# Mutating a minibinder against an AraC-like ligand binding domain protein

The target was the AraC-like ligand binding domain protein from Vibrio sp. THAF190c.

Target sequence: MLLNNAQFYAVGNRGGVEVLIADFASHKFDAHWHETWSIGAVITGAHDNSPKGNGDGVVTSGQVSLLAPGEVHAGKVLGSDNCKYVMFYVQETELSKAFEQFGQRVPLISHMTVNSPELHQELVQCAMQLAEPSSTMFDIDVCWTRCMGLLVERLSQIVIVDDLSPKVEDFRNL

Starting binder sequence: SERKRRRYFQELIILIANLFGMDVEEVVRAFMELRESAESMLSAFEALVRRLAEEAGGSVSPENVEKMLELIREMLGS

The two are predicted to dock like this:
Amino acid sequence: MLLNNAQFYAVGNRGGVEVLIADFASHKFDAHWHETWSIGAVITGAHDNSPKGNGDGVVTSGQVSLLAPGEVHAGKVLGSDNCKYVMFYVQETELSKAFEQFGQRVPLISHMTVNSPELHQELVQCAMQLAEPSSTMFDIDVCWTRCMGLLVERLSQIVIVDDLSPKVEDFRNL
Amino acid sequence: SERKRRRYFQELIILIANLFGMDVEEVVRAFMELRESAESMLSAFEALVRRLAEEAGGSVSPENVEKMLELIREMLGS
């Protein structure tokens, strides 16, 4: 029997971050939008987050999806098996705060799919850490900060690709 | 790699700042002071955490201090 299952977790004392751990069989979400960033990691299966369900927004196992606040999207499980994924809903101010701690700004993007095994793994591990009853605020802070470090690194690579590279020497000797 | 090492430095600074309730800039200044006499980045971070823990006078749990020291060794020890 295939079941739809969803569990929500607050990220420690970070009131602007929530995590969904989802396992959906043949579920469809109509087109909608959120005031939060949506950062998803697909564990098994696939879904299409495009607003029309036309295949433009397919995210598969091992991939990470990013949707900016206000970006219209839907959700459609693809294939015959469940789509298992984690989704981080991050308020705009909270993501900006995290990026600023790394000396960066959140780039101006609407949506994208990211192929980063390291970021994918860390997002899934962070979500599972939140689900562990014995997790401390320190444990959660570590996994969140590592997720943000990888996200900042990955998005900085994408933004820089068309422009002059920033100097790396500022951090080399530390 | 250099990118990974730079990311680890930034993550550790942020985590130490969060653990001890400090600004990132305060933690960086304290780190740089200790780095001048330290043998390595790893030993400088360990010295920093031990000093901040002592200054905190028990307001930060010894368990979390030890977890931080273990994390430093894991991230910088290879």
């Amino acid at each position: 029997m295939l079941l739809n299952n969803a569990q929500f977790y607050a990220v420690g004392n970070r009131g602007g971050v929530e995590v969904l751990i989802a396992d959906f069989a043949s579920h469809k979400f109509d087109a909608h939008w959120h005031e939060t960033w949506s950062i998803g990691a697909v564990i098994t299966g696939a879904h299409d987050n495009s607003p029309k369900g036309n295949g433009d927004g397919v995210v598969t196992s091992g991939q990470v999806s990013l949707l900016a606040p206000g970006e219209v999207h839907a959700g459609k499980v693809l294939g015959s098996d469940n789509c298992k994924y984690v989704m981080f809903y991050v308020q705009e101010t909270e993501l900006s705060k995290a990026f600023e701690q790394f000396g960066q700004r959140v780039p101006l993007i609407s949506h994208m799919t990211v192929n980063s095994p390291e970021l994918h793994q860390e997002l899934v591990q962070c979500a599972m850490q939140l689900a562990e009853p014995s997790s401390t605020m320190f444990d959660i802070d570590v996994c969140w900060t590592r997720c943000m470090g990888l996200l900042v690194e990955r998005l900085s690579q994408i933004v820089i690709v068309d422009d002059l590279s920033p100097k790396v020497e500022d951090f080399r000797n530390l | 790699s250099e990118r990974k090492r730079r990311r680890y430095f930034q993550e550790l600074i942020i985590l130490i700042a969060n653990l001890f309730g400090m600004d990132v800039e305060e933690v960086v200044r304290a780190f740089m002071e200790l780095r001048e006499s330290a043998e390595s980045m790893l030993s400088a971070f360990e010295a920093l955490v031990r000093r901040l823990a002592e200054e905190a006078g028990g307001s930060v749990s010894p368990e979390n201090v030890e977890k931080m020291l273990e994390l430093i060794r894991e991230m910088l020890g290879s």

All structures and binding effects described here were computed and would need experiments to confirm them.

## F9->W/K67->E

In the starting binder, F9 on helix 1 rested against target L174, while K67 on helix 4 lay on target F138 and formed a salt bridge with D139. The variant was less likely to bind, by the model. W9 still met L174 and E67 still met F138, but the salt bridge disappeared. Placing a carboxylate near D139 was a plausible cost, though the bulkier W9 may have contributed.

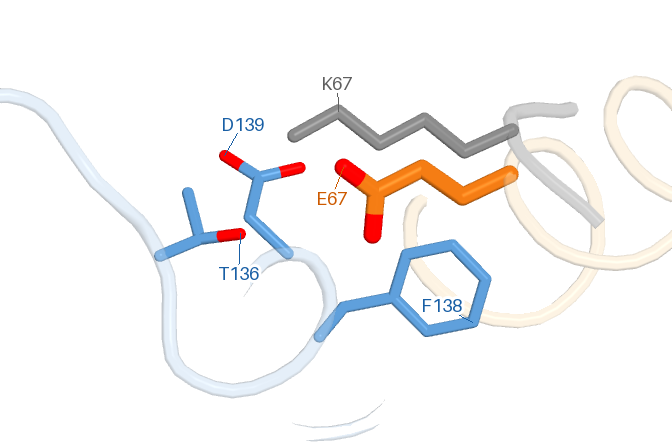
K67->E beside target T136, F138 and D139, with the old side chain in gray, the new one in orange and target residues in blue. Each close-up shows one of several predicted models, with close polar atoms joined by dashes; the text goes by what most predictions agree on, which may be fewer bonds.

## M68->L/E70->D

Both mutations fell on helix 4, where M68 touched target F138 and E70 had no lasting target contact. The model rated this variant more likely to bind, and it became the current lead. L68 stayed on F138, and D70 stayed off the target. The less flexible leucine may have settled against the ring more cheaply, but the mutations were not tested separately.

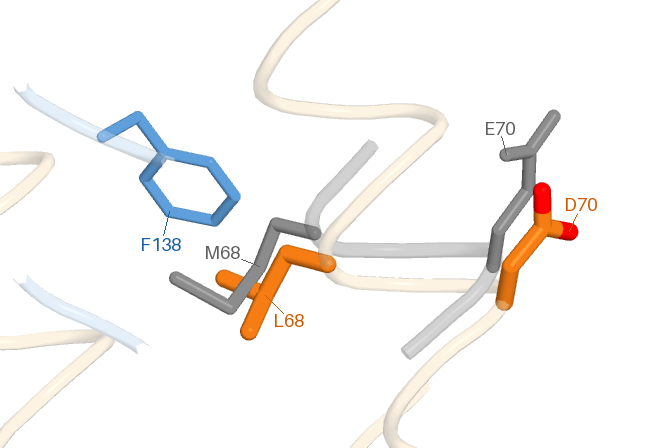
M68->L/E70->D, shown with target F138.

## Q10->M/R29->E

Q10 on helix 1 leaned on target F102, whereas R29 on helix 2 had no regular partner on the target. Binding was about as likely as before, by the model, so the current lead stayed. M10 kept the F102 contact and E29 gained none, suggesting that the ring accepted either a polar or a nonpolar neighbor here.

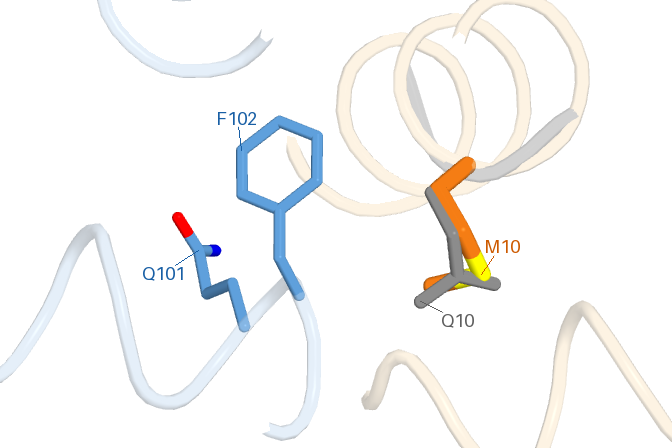
Q10->M near target Q101 and F102.

## R7->Q/E11->L

On helix 1, R7 lay across target G149 and L150 and paired with E153. One turn along, E11 touched target F102, T145 and G149 and paired with R146. With both replaced, the binder was predicted less likely to bind. Q7 retained only a hydrogen bond to E153, and L11 touched just T145 and R146. Binder R3 picked up salt bridges to target E118 and E153, apparently without making up for the lost packing and pairing.

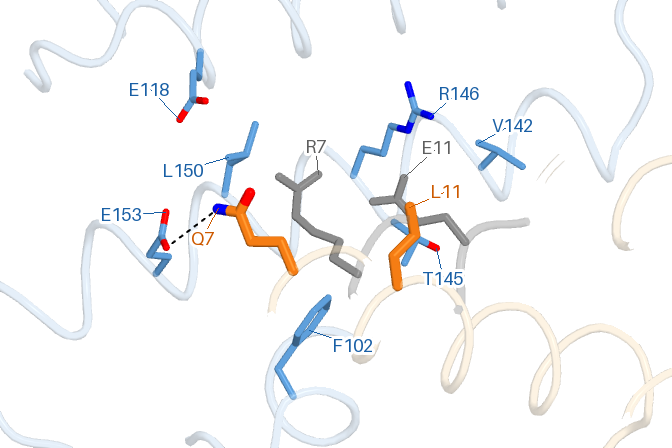
R7->Q/E11->L among target F102, T145, R146, L150 and E153.

## K4->H/N64->F

K4 on helix 1 only grazed target E118 and E153, and N64 on helix 4 sat against target F138. The model found this variant far less likely to bind and could not place it reliably. A phenyl ring may have been too large beside F138, but without a trustworthy complex that remained a guess.

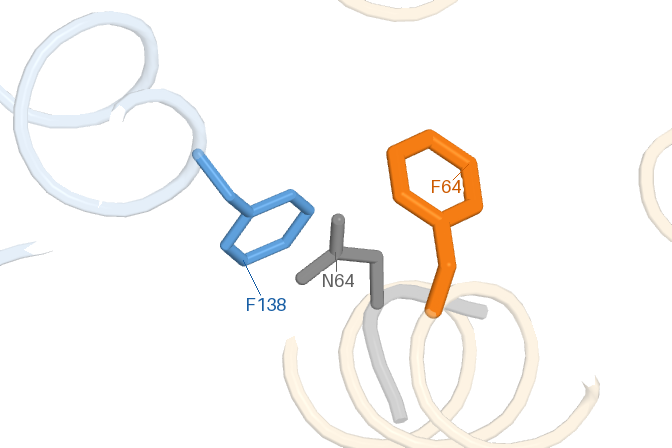
N64->F next to target F138.

## R3->Y/E11->D

R3 on helix 1 rested on target E153 and Q157, while E11 spanned target F102, T145, R146 and G149. Binding became far less likely, by the model. Y3 touched only E153, D11 touched only T145, and binder N18 lost its hydrogen bond to target D141. Aspartate kept the charge with less nonpolar surface to offer, and tyrosine removed a positive charge near an acidic patch. Either could have hurt.

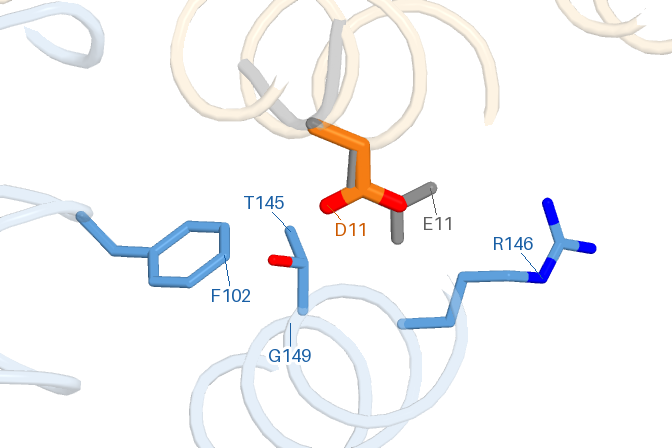
E11->D with target F102, T145, R146 and G149, the old binder superposed on the new pose.

## R7->W/I14->N

R7 supplied a salt bridge to target E153, and I14, further along helix 1, nestled among target Q101, F102 and T145. This pair left the binder far less likely to bind in the model, with no dependable pose. Losing a charge pair while making a hydrophobic contact polar probably weakened helix 1's hold at both places.

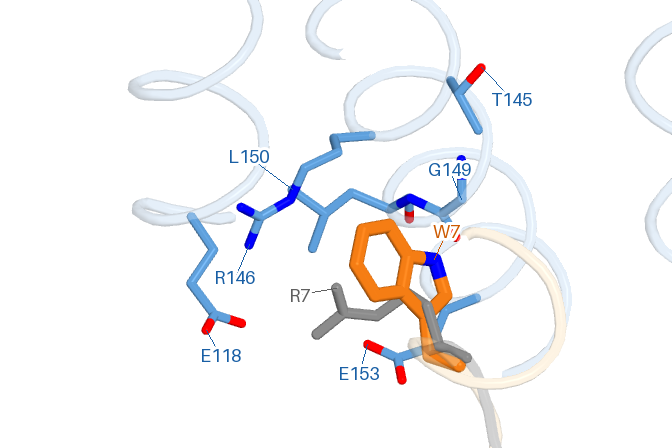
R7->W near target E118, G149, L150 and E153, the variant superposed on the earlier design's pose.

## R3->I/L15->Y

R3 contacted target E153 and Q157, and L15 on helix 1 fitted against target D141, V142 and T145. By the model, the variant was much less likely to bind. I3 lost Q157 and Y15 lost D141, while binder E11 and N18 also shed contacts. The tyrosine may have pushed the helix out of its seat, although the loss of arginine could share the blame.

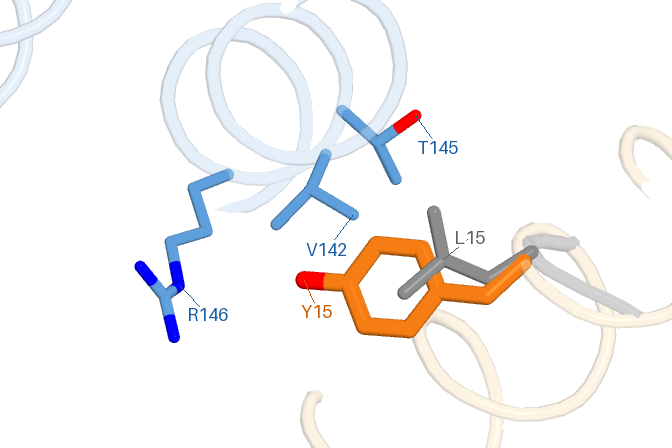
L15->Y against target V142, T145 and R146, the old binder superposed on the new pose.

## K4->L/E11->M

K4 sat at the fringe of target E118 and E153, and E11 was salt-bridged to target R146. The resulting binder was less likely to bind, according to the model. L4 made no persistent contact, while M11 touched F102, T145 and R146 without the charge pair. Methionine may have fitted poorly, or K4 may have contributed a longer-range attraction.

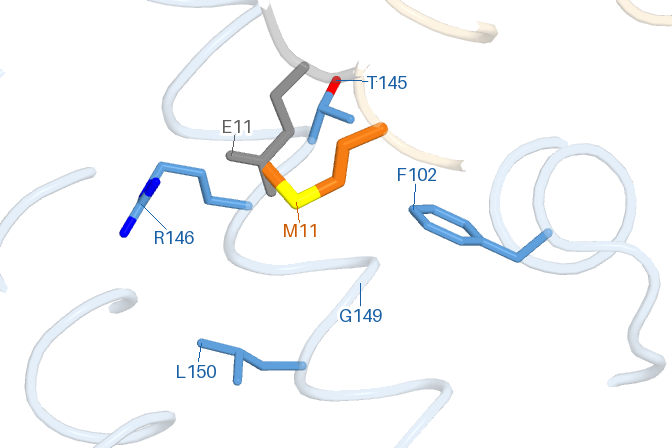
E11->M among target F102, T145, R146, G149 and L150.

## Y8->V/I14->R

Y8 on helix 1 just brushed target R146, whereas I14 was seated on target Q101, F102 and T145. The model judged binding far less likely. V8 had no stable contact. The new arginine hydrogen-bonded to Q101 but left F102 and came close to the target's own R14. Repulsion and lost hydrophobic packing probably outweighed the hydrogen bond.

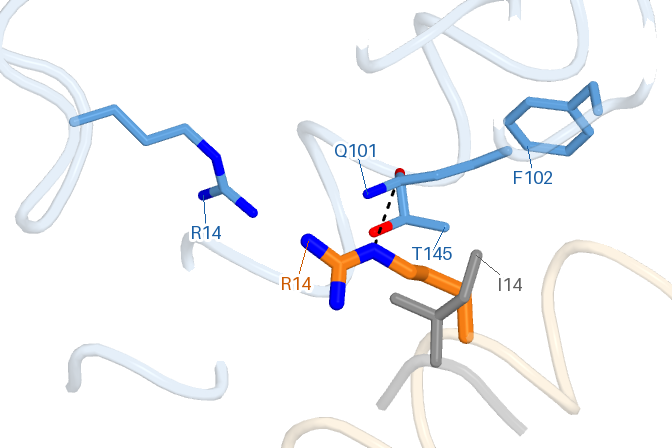
Binder I14->R with target R14, Q101, F102 and T145.

## K4->E/E11->K

These mutations reversed two charges, at K4 near target E118 and E153 and at E11 opposite target R146. The variant was far less likely to bind, by the model, and no convincing complex emerged. In the earlier pose, each new side chain would have faced its own charge, making repulsion a reasonable explanation.

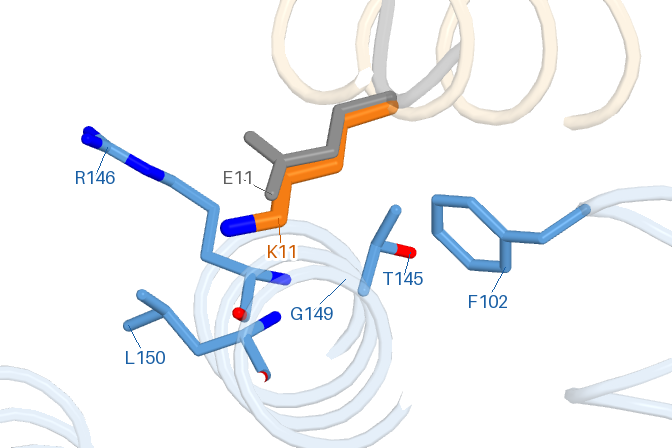
E11->K near target F102, T145 and R146, the variant superposed on the earlier design's pose.

## R3->Y/L15->M

R3 lay along target E153 and Q157, and L15 covered target D141, V142 and T145. The prediction made this variant less likely to bind. Y3 scarcely reached its neighbors, and M15 exchanged D141 for R146. The weakened contact at position 3 or the shifted packing at 15 could have accounted for the decline.

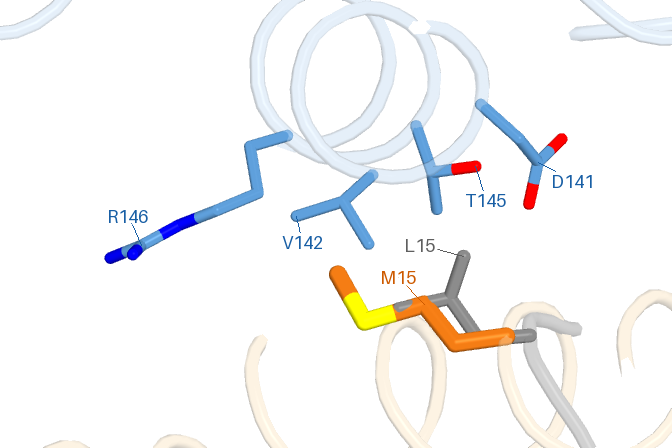
L15->M beside target D141, V142, T145 and R146.

## R7->H/N18->Y

R7 engaged target G149, L150 and E153, while N18 on helix 1 hydrogen-bonded to target D141. Here the model found the binder far less likely to bind. H7 touched only E153, with no salt bridge, and Y18 moved its hydrogen bond to target Q101. Histidine, shorter and mostly neutral, was probably a poor substitute for arginine, and losing the D141 bond may have added to the cost.

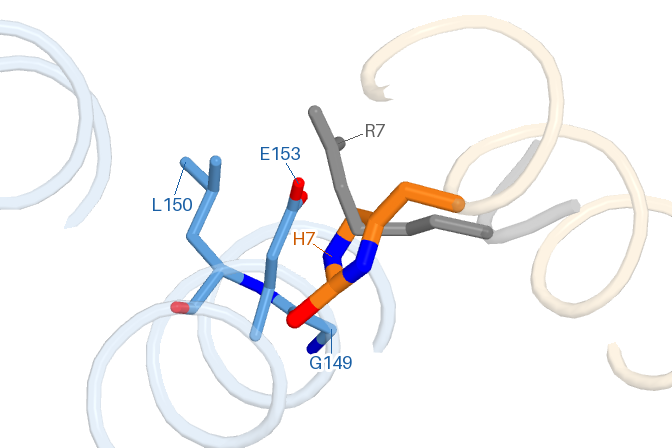
R7->H with target G149, L150 and E153, the old binder superposed on the new pose.

## K4->F/L19->M

K4 made only glancing contact with target E118 and E153, and L19 on helix 1 rested on target F138. Binding was much less likely, by the model. F4 found no partner and M19 stayed on F138, while binder R3, R7 and E11 each lost some packing. The local contacts did not explain so large a drop.

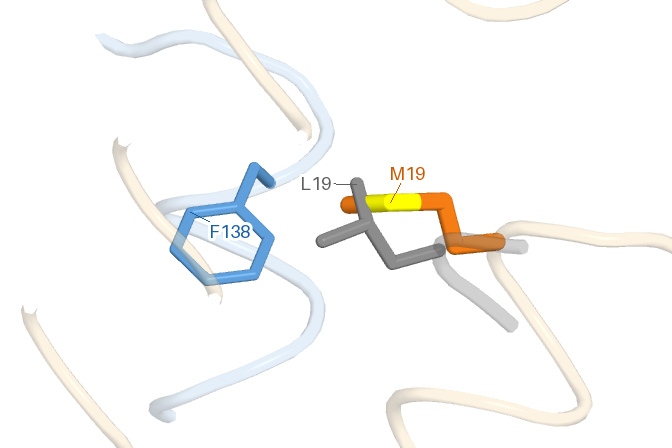
L19->M against target F138.

## E11->V/N64->D

E11 touched target F102, T145 and G149 and paired with R146, while N64 bordered target F138. This variant was more likely to bind, by the model, and became the current lead. V11 kept F102 and T145, D64 kept F138, and binder N18 gained a hydrogen bond to target Q101. The R146 salt bridge was evidently dispensable in this combination. Compact valine may have let the helix seat better, and aspartate preserved asparagine's size, but neither could take the credit alone.

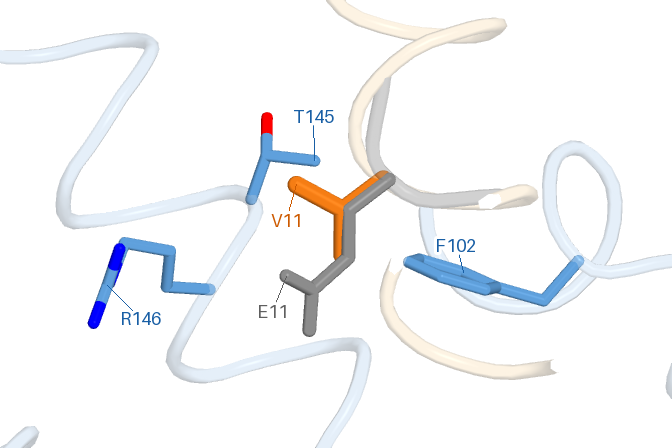
E11->V with target F102, T145 and R146, the old binder superposed on the new pose.

## F9->L/M41->Y

In the current lead, F9 lay against target F171, and M41 on helix 3 touched target L174. The modelled likelihood of binding was essentially unchanged, and the current lead was kept. L9 and Y41 both met L174, while binder Q10, I13 and V24 picked up F171. This end of the target seemed able to accept alternative hydrophobic arrangements.

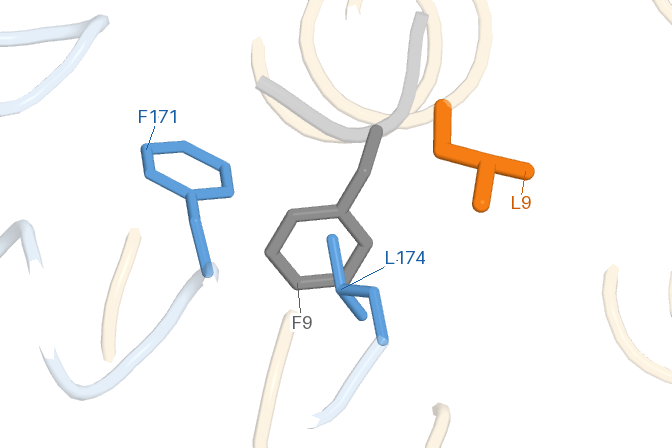
F9->L near target F171 and L174.

## L15->Y/N18->Q

L15 sat on target D141, V142 and T145, and N18 now hydrogen-bonded to both Q101 and D141 of the target. The model made this variant far less likely to bind and gave it no reliable placement. Enlarging two side chains a turn apart probably crowded the surface around D141.

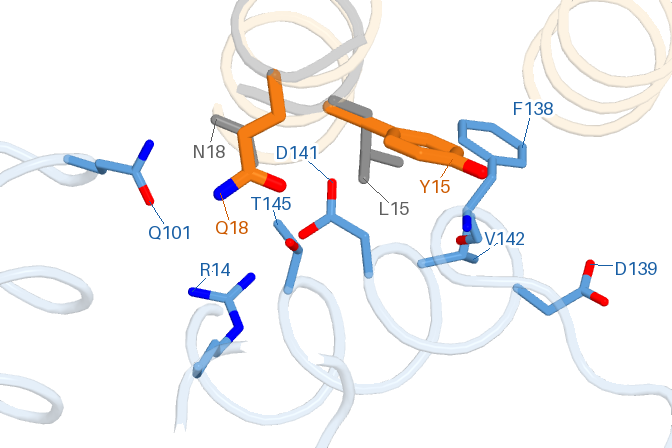
L15->Y/N18->Q near target Q101, D141, V142 and T145, the variant superposed on the earlier design's pose.

## V11->M/N18->K

V11 touched target F102 and T145, while N18 linked target Q101 and D141. The variant was less likely to bind, by the model. M11 reached R146 as well, and K18 replaced both hydrogen bonds with a salt bridge to D141. The shorter originals may simply have fitted better, despite the added charge pair.

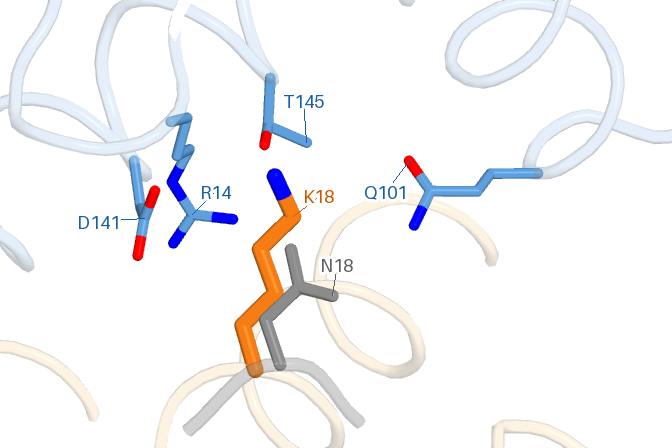
N18->K with target R14, Q101, D141 and T145.

## The final design and what the target favors

The best design carried E11->V/N64->D/M68->L/E70->D. By the model, it was far more likely to bind than the starting binder, and its interface was confidently predicted.

Final binder sequence: SERKRRRYFQVLIILIANLFGMDVEEVVRAFMELRESAESMLSAFEALVRRLAEEAGGSVSPEDVEKLLDLIREMLGS

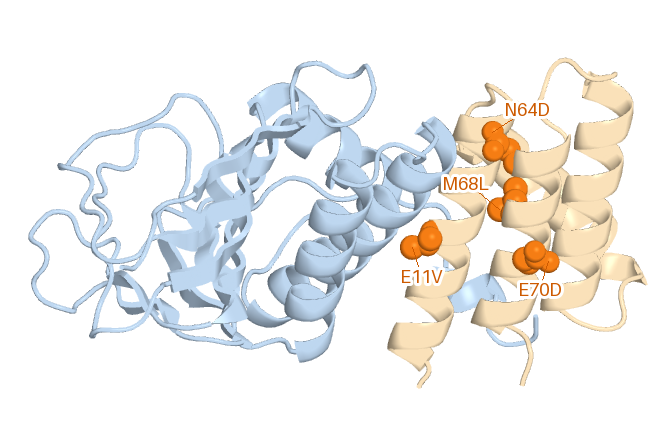
The final complex, with the target in pale blue, the binder in pale orange and side chains that differ from the start as orange spheres.

Because mutations came in pairs, the preferences at single positions are inferences. The predictions favored helix 1 as the backbone of the interface, with binder R3 and R7 facing the acidic region around target E118 and E153. Every variant replacing either arginine, or the marginally contacting K4, fared worse. In the middle, they favored branched aliphatic residues, V11, I14 and L15, against target F102, V142 and T145, followed by the short amide of N18 bridging target Q101 and D141.

Around target F138, the predictions favored binder L19 and L68, a small residue at 64, and K67 paired with target D139. Hydrophobic cover for target F171 and L174 appeared more negotiable. The changes to avoid, by the model, were bulky rings at binder positions 7, 15, 18 and 64, polar or positive residues at 14, and charge reversals that set like charges face to face.